An arginine on a loop of the Retron Se72 cold shock-like protein from Salmonella heidelberg marks this site, where both chains of an antibody Fv close around it.

Target sequence: MENGFVNFYDHVKGYGFIRRERGRDVFFRYDDFLFLGHDVDICKGILVRFKLEKTDKGFKAVAIQKV

Starting Fv: VH: QVQLVQSGAEVKKPGASVKVSCKASGYTFTGYYMHWVRQAPGQGLEWMGYINAEVGVTKYAQNFQDRVTMTRDTSISTAYMELSRLRSDDTAVYYCARDPLGEIQKYAMDYWGQGTTVTVSS VL: DIVMSQSPSSLSASVGDRVTITCKSSQSLYDSLLNENFLAWYQQKPGKSPKLLIYWASTRESGVPDRFSGSGSGTDFTLTISSLQPEDFATYYCQQSYSDDTFGQGTKLEIK

Predicted starting complex, target first:
């Protein structure tokens, strides 16, 4: 698990990028957010905790939780 | 053939701004970060920042944060770097360089433009 | 800020020599989530743009001769040229991409 923040989110297409503490920003899709009994308003600036998963586009963030 | 073709040499006075362009061809422009790196005469390489060509998100080196703006126009596959409030120690060759976002991430600049000489003198 | 220190700053060598260049970072470049080191090596000839040689500390870029190899992990990294060729006389830079992408100061490799 790693902490970061949403640095970009496209509300229409449902994807974005998370700014990590290191390396490059990491891609995510809205459906990789874990909703812990509450709706999450995904927008630039929210603090998140996440894991990384290897894909054919490099790495993406998964199991994403608002902190 | 991958190409990164930069705009021509510039001569500027202290206090002015410069905007350098970098036109990409031979690959999918939006599949890459575009970095900007400069090199003062006889000196090493200095990273200035990057832009995600797909979505326009930037990251700037701390020393340039308040003076640099990086943009891109995906319709013409062109990245731009603008440096404001120029001073004589900004005299350098400025490079654009691509870094893959896609299938094989490298976290490294795998192709570089030819460089643009910017001279700042009174 | 991560400081990258190269050694030596310059060296002279003959064609056919084995050459090593070291690069040390002020903090670890290892990312346990990715199991990778954020370290690259570049070659730059006078008046030319840099060329990528090695990324992920040890992965050779496509088209780079196999006499070039990278090794190391954490804070200590090495570029090795196993049998120096005339076209290898250049300045070599390491670069970290762990935080705010910084370059070493360069190592100039000259013909003896």
């Amino acid at each position: 698990m790693e902490n970061g923040f949403v640095n970009f989110y496209d509300h229409v297409k449902g994807y974005g990028f998370i700014r990590r503490e290191r390396g490059r920003d990491v891609f995510f899709r809205y459906d990789d957010f874990l909703f812990l009994g509450h709706d999450v308003d995904i927008c630039k600036g929210i603090l998140v905790r996440f894991k990384l998963e290897k894909t054919d586009k490099g790495f993406k963030a998964v199991a994403i939780q608002k902190v | 053939q991958v190409q990164l073709v930069q705009s021509g040499a510039e001569v500027k006075k202290p206090g002015a701004s410069v905007k350098v362009s970098c036109k990409a061809s031979g690959y999918t422009f939006t599949g890459y970060y575009m970095h900007w790196v400069r090199q003062a005469p006889g000196q090493g390489l200095e990273w200035m920042g990057y832009i995600n060509a797909e979505v326009g998100v930037t990251k700037y080196a701390q020393n340039f944060q308040d003076r640099v703006t990086m943009t891109r126009d995906t319709s013409i596959s062109t990245a731009y770097m603008e440096l404001s409030r120029l001073r004589s120690d900004d005299t350098a060759v400025y490079y654009c360089a691509r870094d893959p976002l896609g299938e094989i991430q490298k976290y490294a600049m795998d192709y570089w433009g030819q460089g643009t000489t910017v001279t700042v003198s009174s | 800020d991560i400081v990258m220190s190269q050694s030596p700053s310059s060296l002279s060598a003959s064609v056919g020599d084995r050459v090593t260049i070291t690069c040390k970072s002020s903090q670890s470049l290892y990312d346990s989530l990715l199991n990778e080191n954020f370290l690259a090596w570049y070659q730059q000839k006078p008046g030319k743009s840099p060329k990528l040689l090695i990324y992920w500390a040890s992965t050779r870029e496509s088209g780079v001769p196999d006499r070039f190899s990278g090794s190391g992990s954490g804070t200590d990294f090495t570029l090795t040229i196993s049998s120096l060729q005339p076209e290898d006389f250049a300045t070599y830079y390491c670069q970290q991409s762990y935080s705010d992408d910084t370059f070493g100061q360069g190592t100039k490799l000259e013909i003896k």

All structures and binding outcomes here are computed, not measured. Binder residues carry HC (heavy chain) or LC (light chain), and unprefixed residues belong to the target. Numbering is sequential along each chain.

That arginine, R24, starts out forming salt bridges with HC D99 and LC D101, hydrogen-bonding to HC H35 and lying against HC Y33, HC Y50 and HC Y107. Each variant builds on the incumbent, the best design so far.

## Variant 1

HC H35→Y, HC Q105→L and LC L34→I come together. The histidine hydrogen-bonds to R24, the glutamine touches G58 and bonds to the F59 backbone, and the leucine contacts L52 and F59. In the prediction, this set probably underperforms the incumbent and is dropped. The tyrosine still bonds to R24, but both new aliphatic residues touch only F59. Lost hydrogen bonds, from HC Q105 to F59 and from HC Y33 to D25, may contribute.

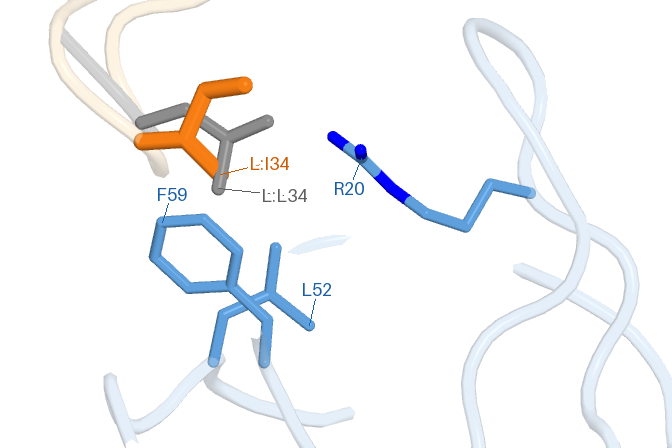
LC L34→I beside R20, L52 and F59, with the old side chain gray, the new one orange and target residues blue. Dashes in these pictures mark polar contacts in a single prediction; only those that persist from model to model count as bonds in the text.

## Variant 2

HC N52→I, HC Y107→D and LC D31→E replace residues that respectively graze F17, rest on G23 and R24, and pair with R20. Carrying them, the binder is predicted to be about as strong as the incumbent, which stays. The isoleucine packs against F17 and D25, the aspartate meets F59, and the glutamate leaves R20 for L52, near the like-charged E2. Gains and losses may cancel.

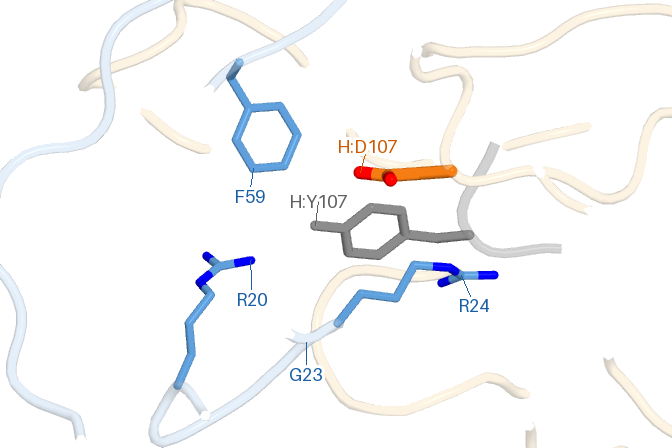
HC Y107→D with R20, G23, R24 and F59.

## Variant 3

HC G102→W replaces a CDR-H3 glycine that only brushes K57 and G58. Modelled binding improves greatly, and this becomes the incumbent. The indole lies against F17 and F27, so the likely gain is burial of aromatic surface that glycine cannot cover.

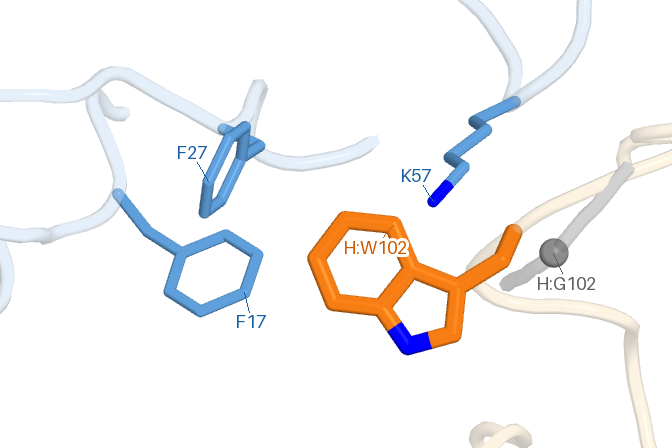
HC G102→W with F17, F27 and K57.

## Variant 4

LC L34→W enlarges the leucine resting on L52 and F59. It is expected to leave the binder holding the target far less tightly, and is discarded. The tryptophan touches K54, G58 and F59 but not L52, and LC D31 loses its salt bridge to R20. The ring's bulk seems to shift how CDR-L1 sits.

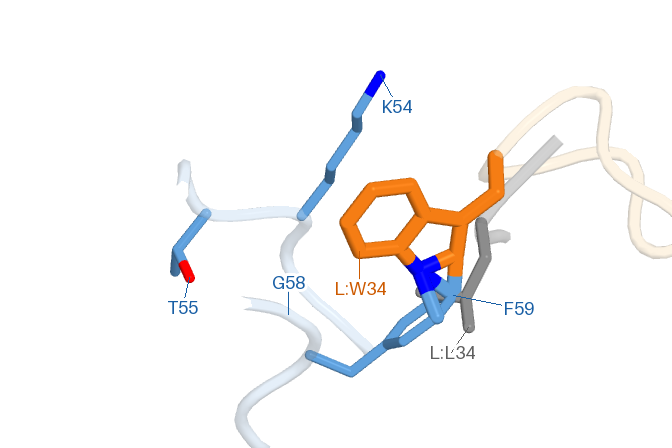
LC L34→W with K54, T55, G58 and F59, the old binder overlaid on the new pose.

## Variant 5

HC Y107→D, now alone, removes the ring lying on G23 and R24. Its predicted binding roughly matches the incumbent's, so it is not adopted. The aspartate keeps contact with R24, suggesting that the ring is dispensable.

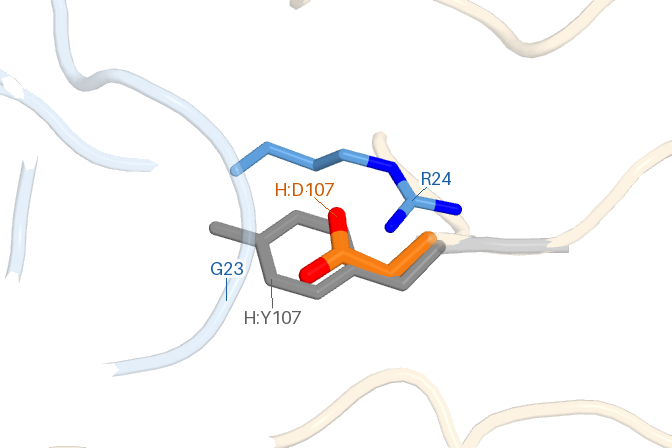
HC Y107→D beside G23 and R24.

## Variant 6

HC G31→S alters a position without steady contact, HC E54→L removes a hydrogen bond to Y15, and LC L33→D replaces packing on E2 and L52. With these, the binder is computed to be much like the incumbent, which remains. The new leucine leans on Y15, perhaps making up for the bond, while the aspartate only skims K51 and L52. The serine finds no partner.

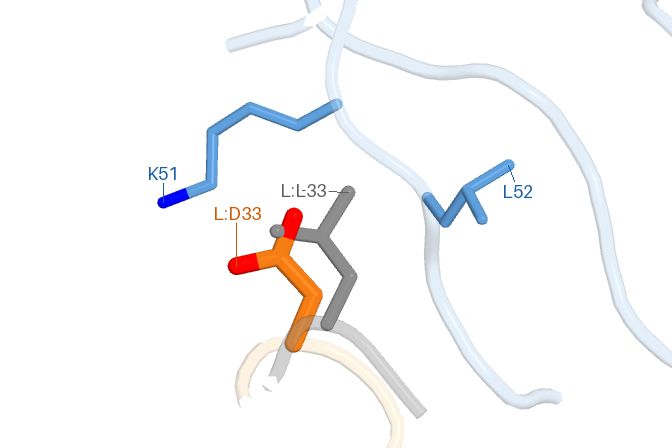
LC L33→D with K51 and L52, the old binder overlaid on the new pose.

## Variant 7

LC L34→I alone reshapes the side chain touching L52 and F59. Modelled binding is essentially unaltered, and leucine stays. Isoleucine keeps F59 and loses L52, so that contact appears expendable when the side chain's size is preserved.

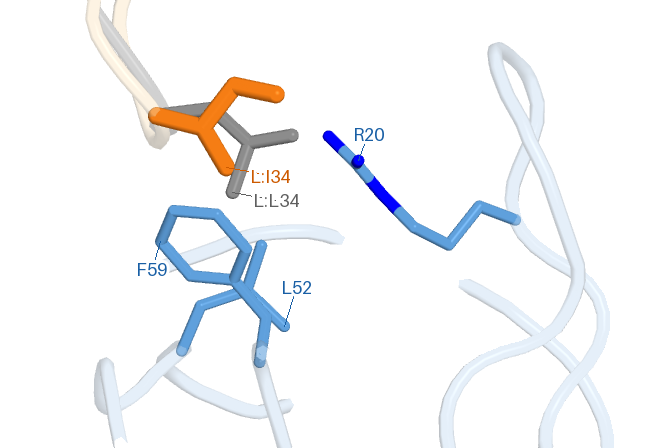
LC L34→I with R20, L52 and F59.

## Variant 8

HC A53→S and HC I104→G, at positions lacking steady contacts, join HC Y107→D, where tyrosine covers G23 and R24. The binder is expected to hold about as tightly, and the incumbent stands. The glycine makes a backbone hydrogen bond with K57, the serine stays unengaged and the aspartate hardly reaches R24. The new bond may just offset thinner packing around that arginine.

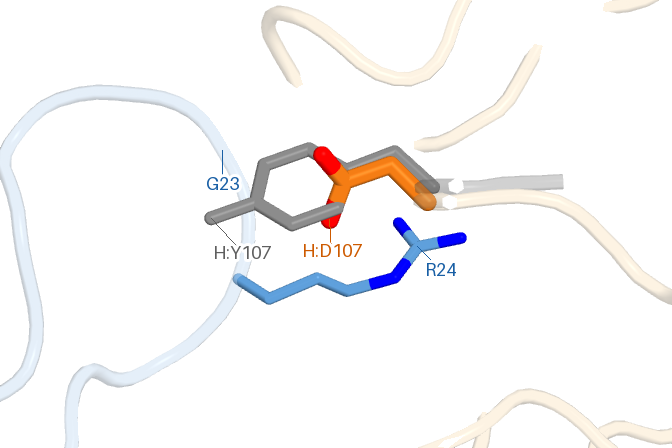
HC Y107→D near G23 and R24.

## Variant 9

HC E54→L, HC Y107→D and LC L33→D replace, in order, the bond to Y15, the ring on G23 and R24, and the packing on E2 and L52. The set is predicted to stand level with the incumbent and is not kept. The leucine spans Y15 and F17, HC D107 touches R24, and LC D33 pairs with R22. Its closeness to E2, and the loss of HC W102 packing on F27, may balance those gains.

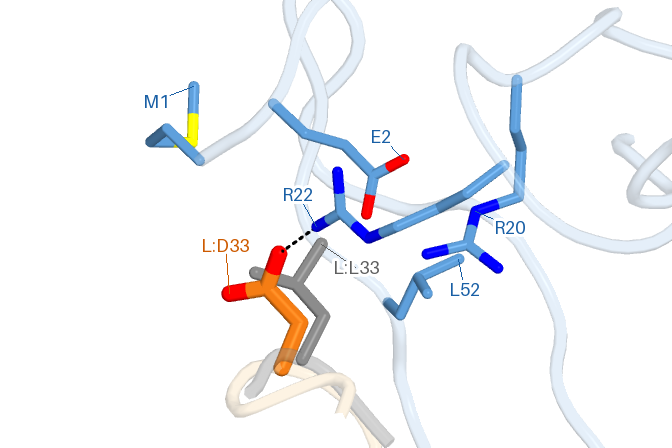
LC L33→D with M1, E2, R20, R22 and L52.

## Variant 10

LC S97→T adds a methyl group to a CDR-L3 serine in marginal contact with G23 and R24. Carrying it, the binder is predicted to be far weaker, so serine stays. The threonine presses on R24, while LC D31 loses its packing on R22 and LC F38 leaves G23. A branched side chain plausibly crowds the arginine's loop.

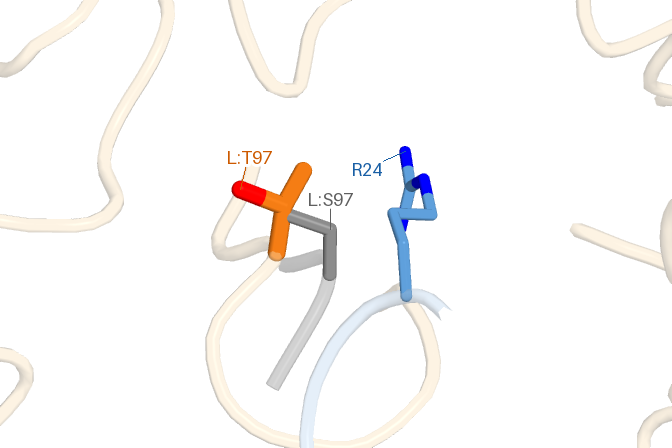
LC S97→T beside R24.

## Variant 11

HC D99→Y and LC D31→Q replace the acids paired with R24 and R20, and LC L33→Y replaces the leucine on E2 and L52. Computed binding is severely impaired, and the set is rejected. No reliable pose emerges, so new contacts cannot be read. Removing two salt bridges is a plausible cause, though no substitution is isolated.

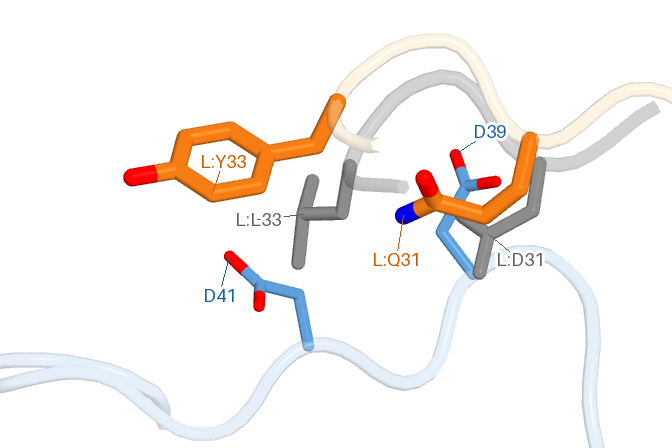
LC L33→Y and LC D31→Q with target D39 and D41, the old binder overlaid on the new pose.

## Variant 12

HC V57→L lengthens a valine on F8, alongside HC Y107→D and LC L33→D, whose old residues touch G23 and R24, and E2 and L52. The binder is expected to hold less tightly, and the incumbent remains. The leucine reaches N7 and F8, both aspartates make only glancing contact, and LC D31 loses R20 and R22. Since variant 9 tolerates both aspartates, suspicion falls on the longer HC L57, without proof.

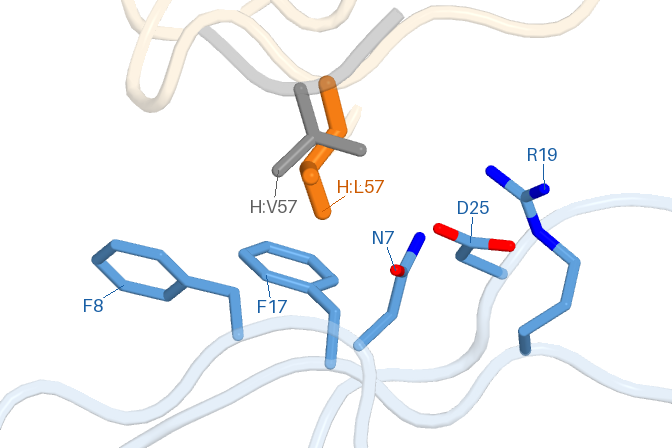
HC V57→L with N7, F8, F17, R19 and D25.

## Variant 13

HC V55→F, HC L101→V and LC F38→Y change a valine on F8 and F17, a leucine on F17 and a phenylalanine on G23. The set is predicted to underperform the incumbent by a wide margin and is dropped. All three keep their partners, while HC F55 adds Y15 and LC Y38 adds R22 and a hydrogen bond to R20. These contacts do not explain the decline.

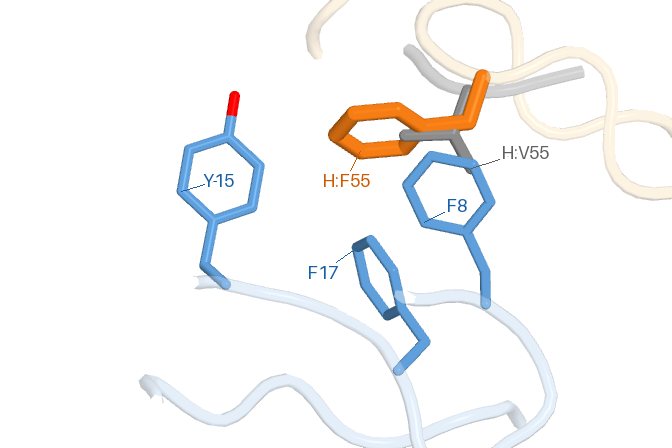
HC V55→F with F8, Y15 and F17.

## Variant 14

HC E54→L, HC L101→I and HC Y107→D replace the glutamate bonded to Y15, the leucine on F17 and the tyrosine on G23 and R24. With them, the binder is predicted to be slightly stronger and becomes the incumbent. HC L54 covers Y15 and F17, HC I101 keeps F17, HC D107 touches R24, and LC D31 gains a salt bridge to R22. A closer hydrophobic fit around F17 may help, but the credit belongs to the set.

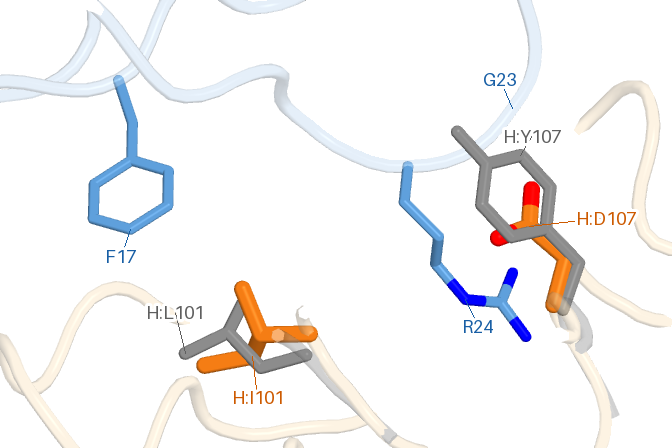
HC Y107→D and HC L101→I with F17, G23 and R24.

## Variant 15

HC I104→G changes a residue whose backbone bonds to K57, HC K106→I one without steady contact, and LC L33→D one now resting only on E2. Modelled binding improves, and all three are kept. The aspartate, though near E2, hydrogen-bonds to the backbones of M1 and L52 and lies against K51 and L52. The two HC residues merely skirt K57 and G58, and the isoleucine also F59, so any benefit from them may come through loop shape. Their shares cannot be separated.

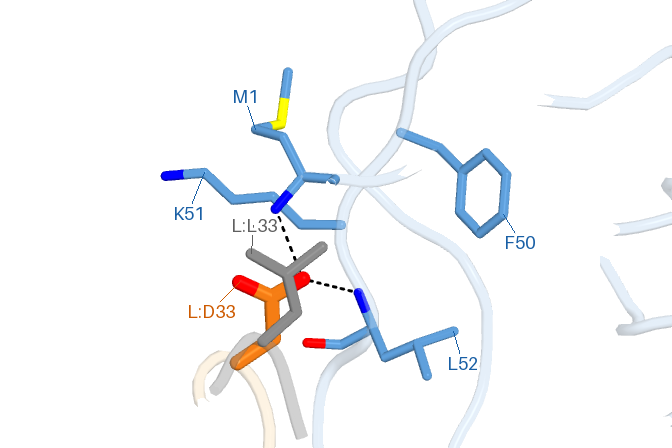
LC L33→D with M1, F50, K51 and L52, the old binder overlaid on the new pose.

## The resulting design

Variant 15 is the best overall, with predicted binding far better than the start. It carries HC E54→L, HC L101→I, HC G102→W, HC I104→G, HC K106→I, HC Y107→D and LC L33→D.

Final Fv: VH: QVQLVQSGAEVKKPGASVKVSCKASGYTFTGYYMHWVRQAPGQGLEWMGYINALVGVTKYAQNFQDRVTMTRDTSISTAYMELSRLRSDDTAVYYCARDPIWEGQIDAMDYWGQGTTVTVSS VL: DIVMSQSPSSLSASVGDRVTITCKSSQSLYDSDLNENFLAWYQQKPGKSPKLLIYWASTRESGVPDRFSGSGSGTDFTLTISSLQPEDFATYYCQQSYSDDTFGQGTKLEIK

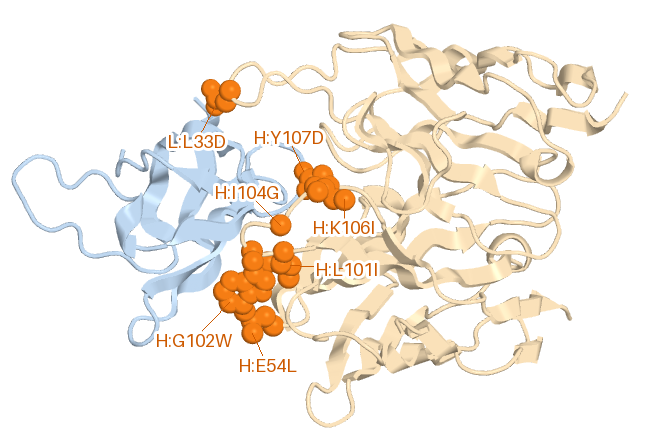
The final complex, with the target pale blue, the binder pale orange and side chains that differ from the start as orange spheres.

## What this target wants

The predictions favor enclosing R24 with acids at HC 99 and LC 101 and hydrogen-bonding rings at HC 33, HC 35 and HC 50. HC 107 accepts tyrosine or aspartate, the latter pairing with R20 and R24 in the final complex.

They also favor hydrophobic cover over F8, Y15, F17 and F27. Tryptophan at HC 102 gives the only large gain traced to one substitution, accompanied by aliphatic side chains at HC 54, HC 55 and HC 101. Against F59, LC 34 suits leucine or isoleucine. Acids meet the surrounding basic residues: HC E103 pairs with R29 and K60, LC D31 with R22, and LC E36 with K54.

The predictions disfavor tryptophan at LC 34 and even threonine at LC 97, where the smaller serine fits. Evidence from combined substitutions also cautions against removing the acids at HC 99 and LC 31 or enlarging the valines at HC 55 and HC 57. Extra contacts alone do not ensure stronger predicted binding.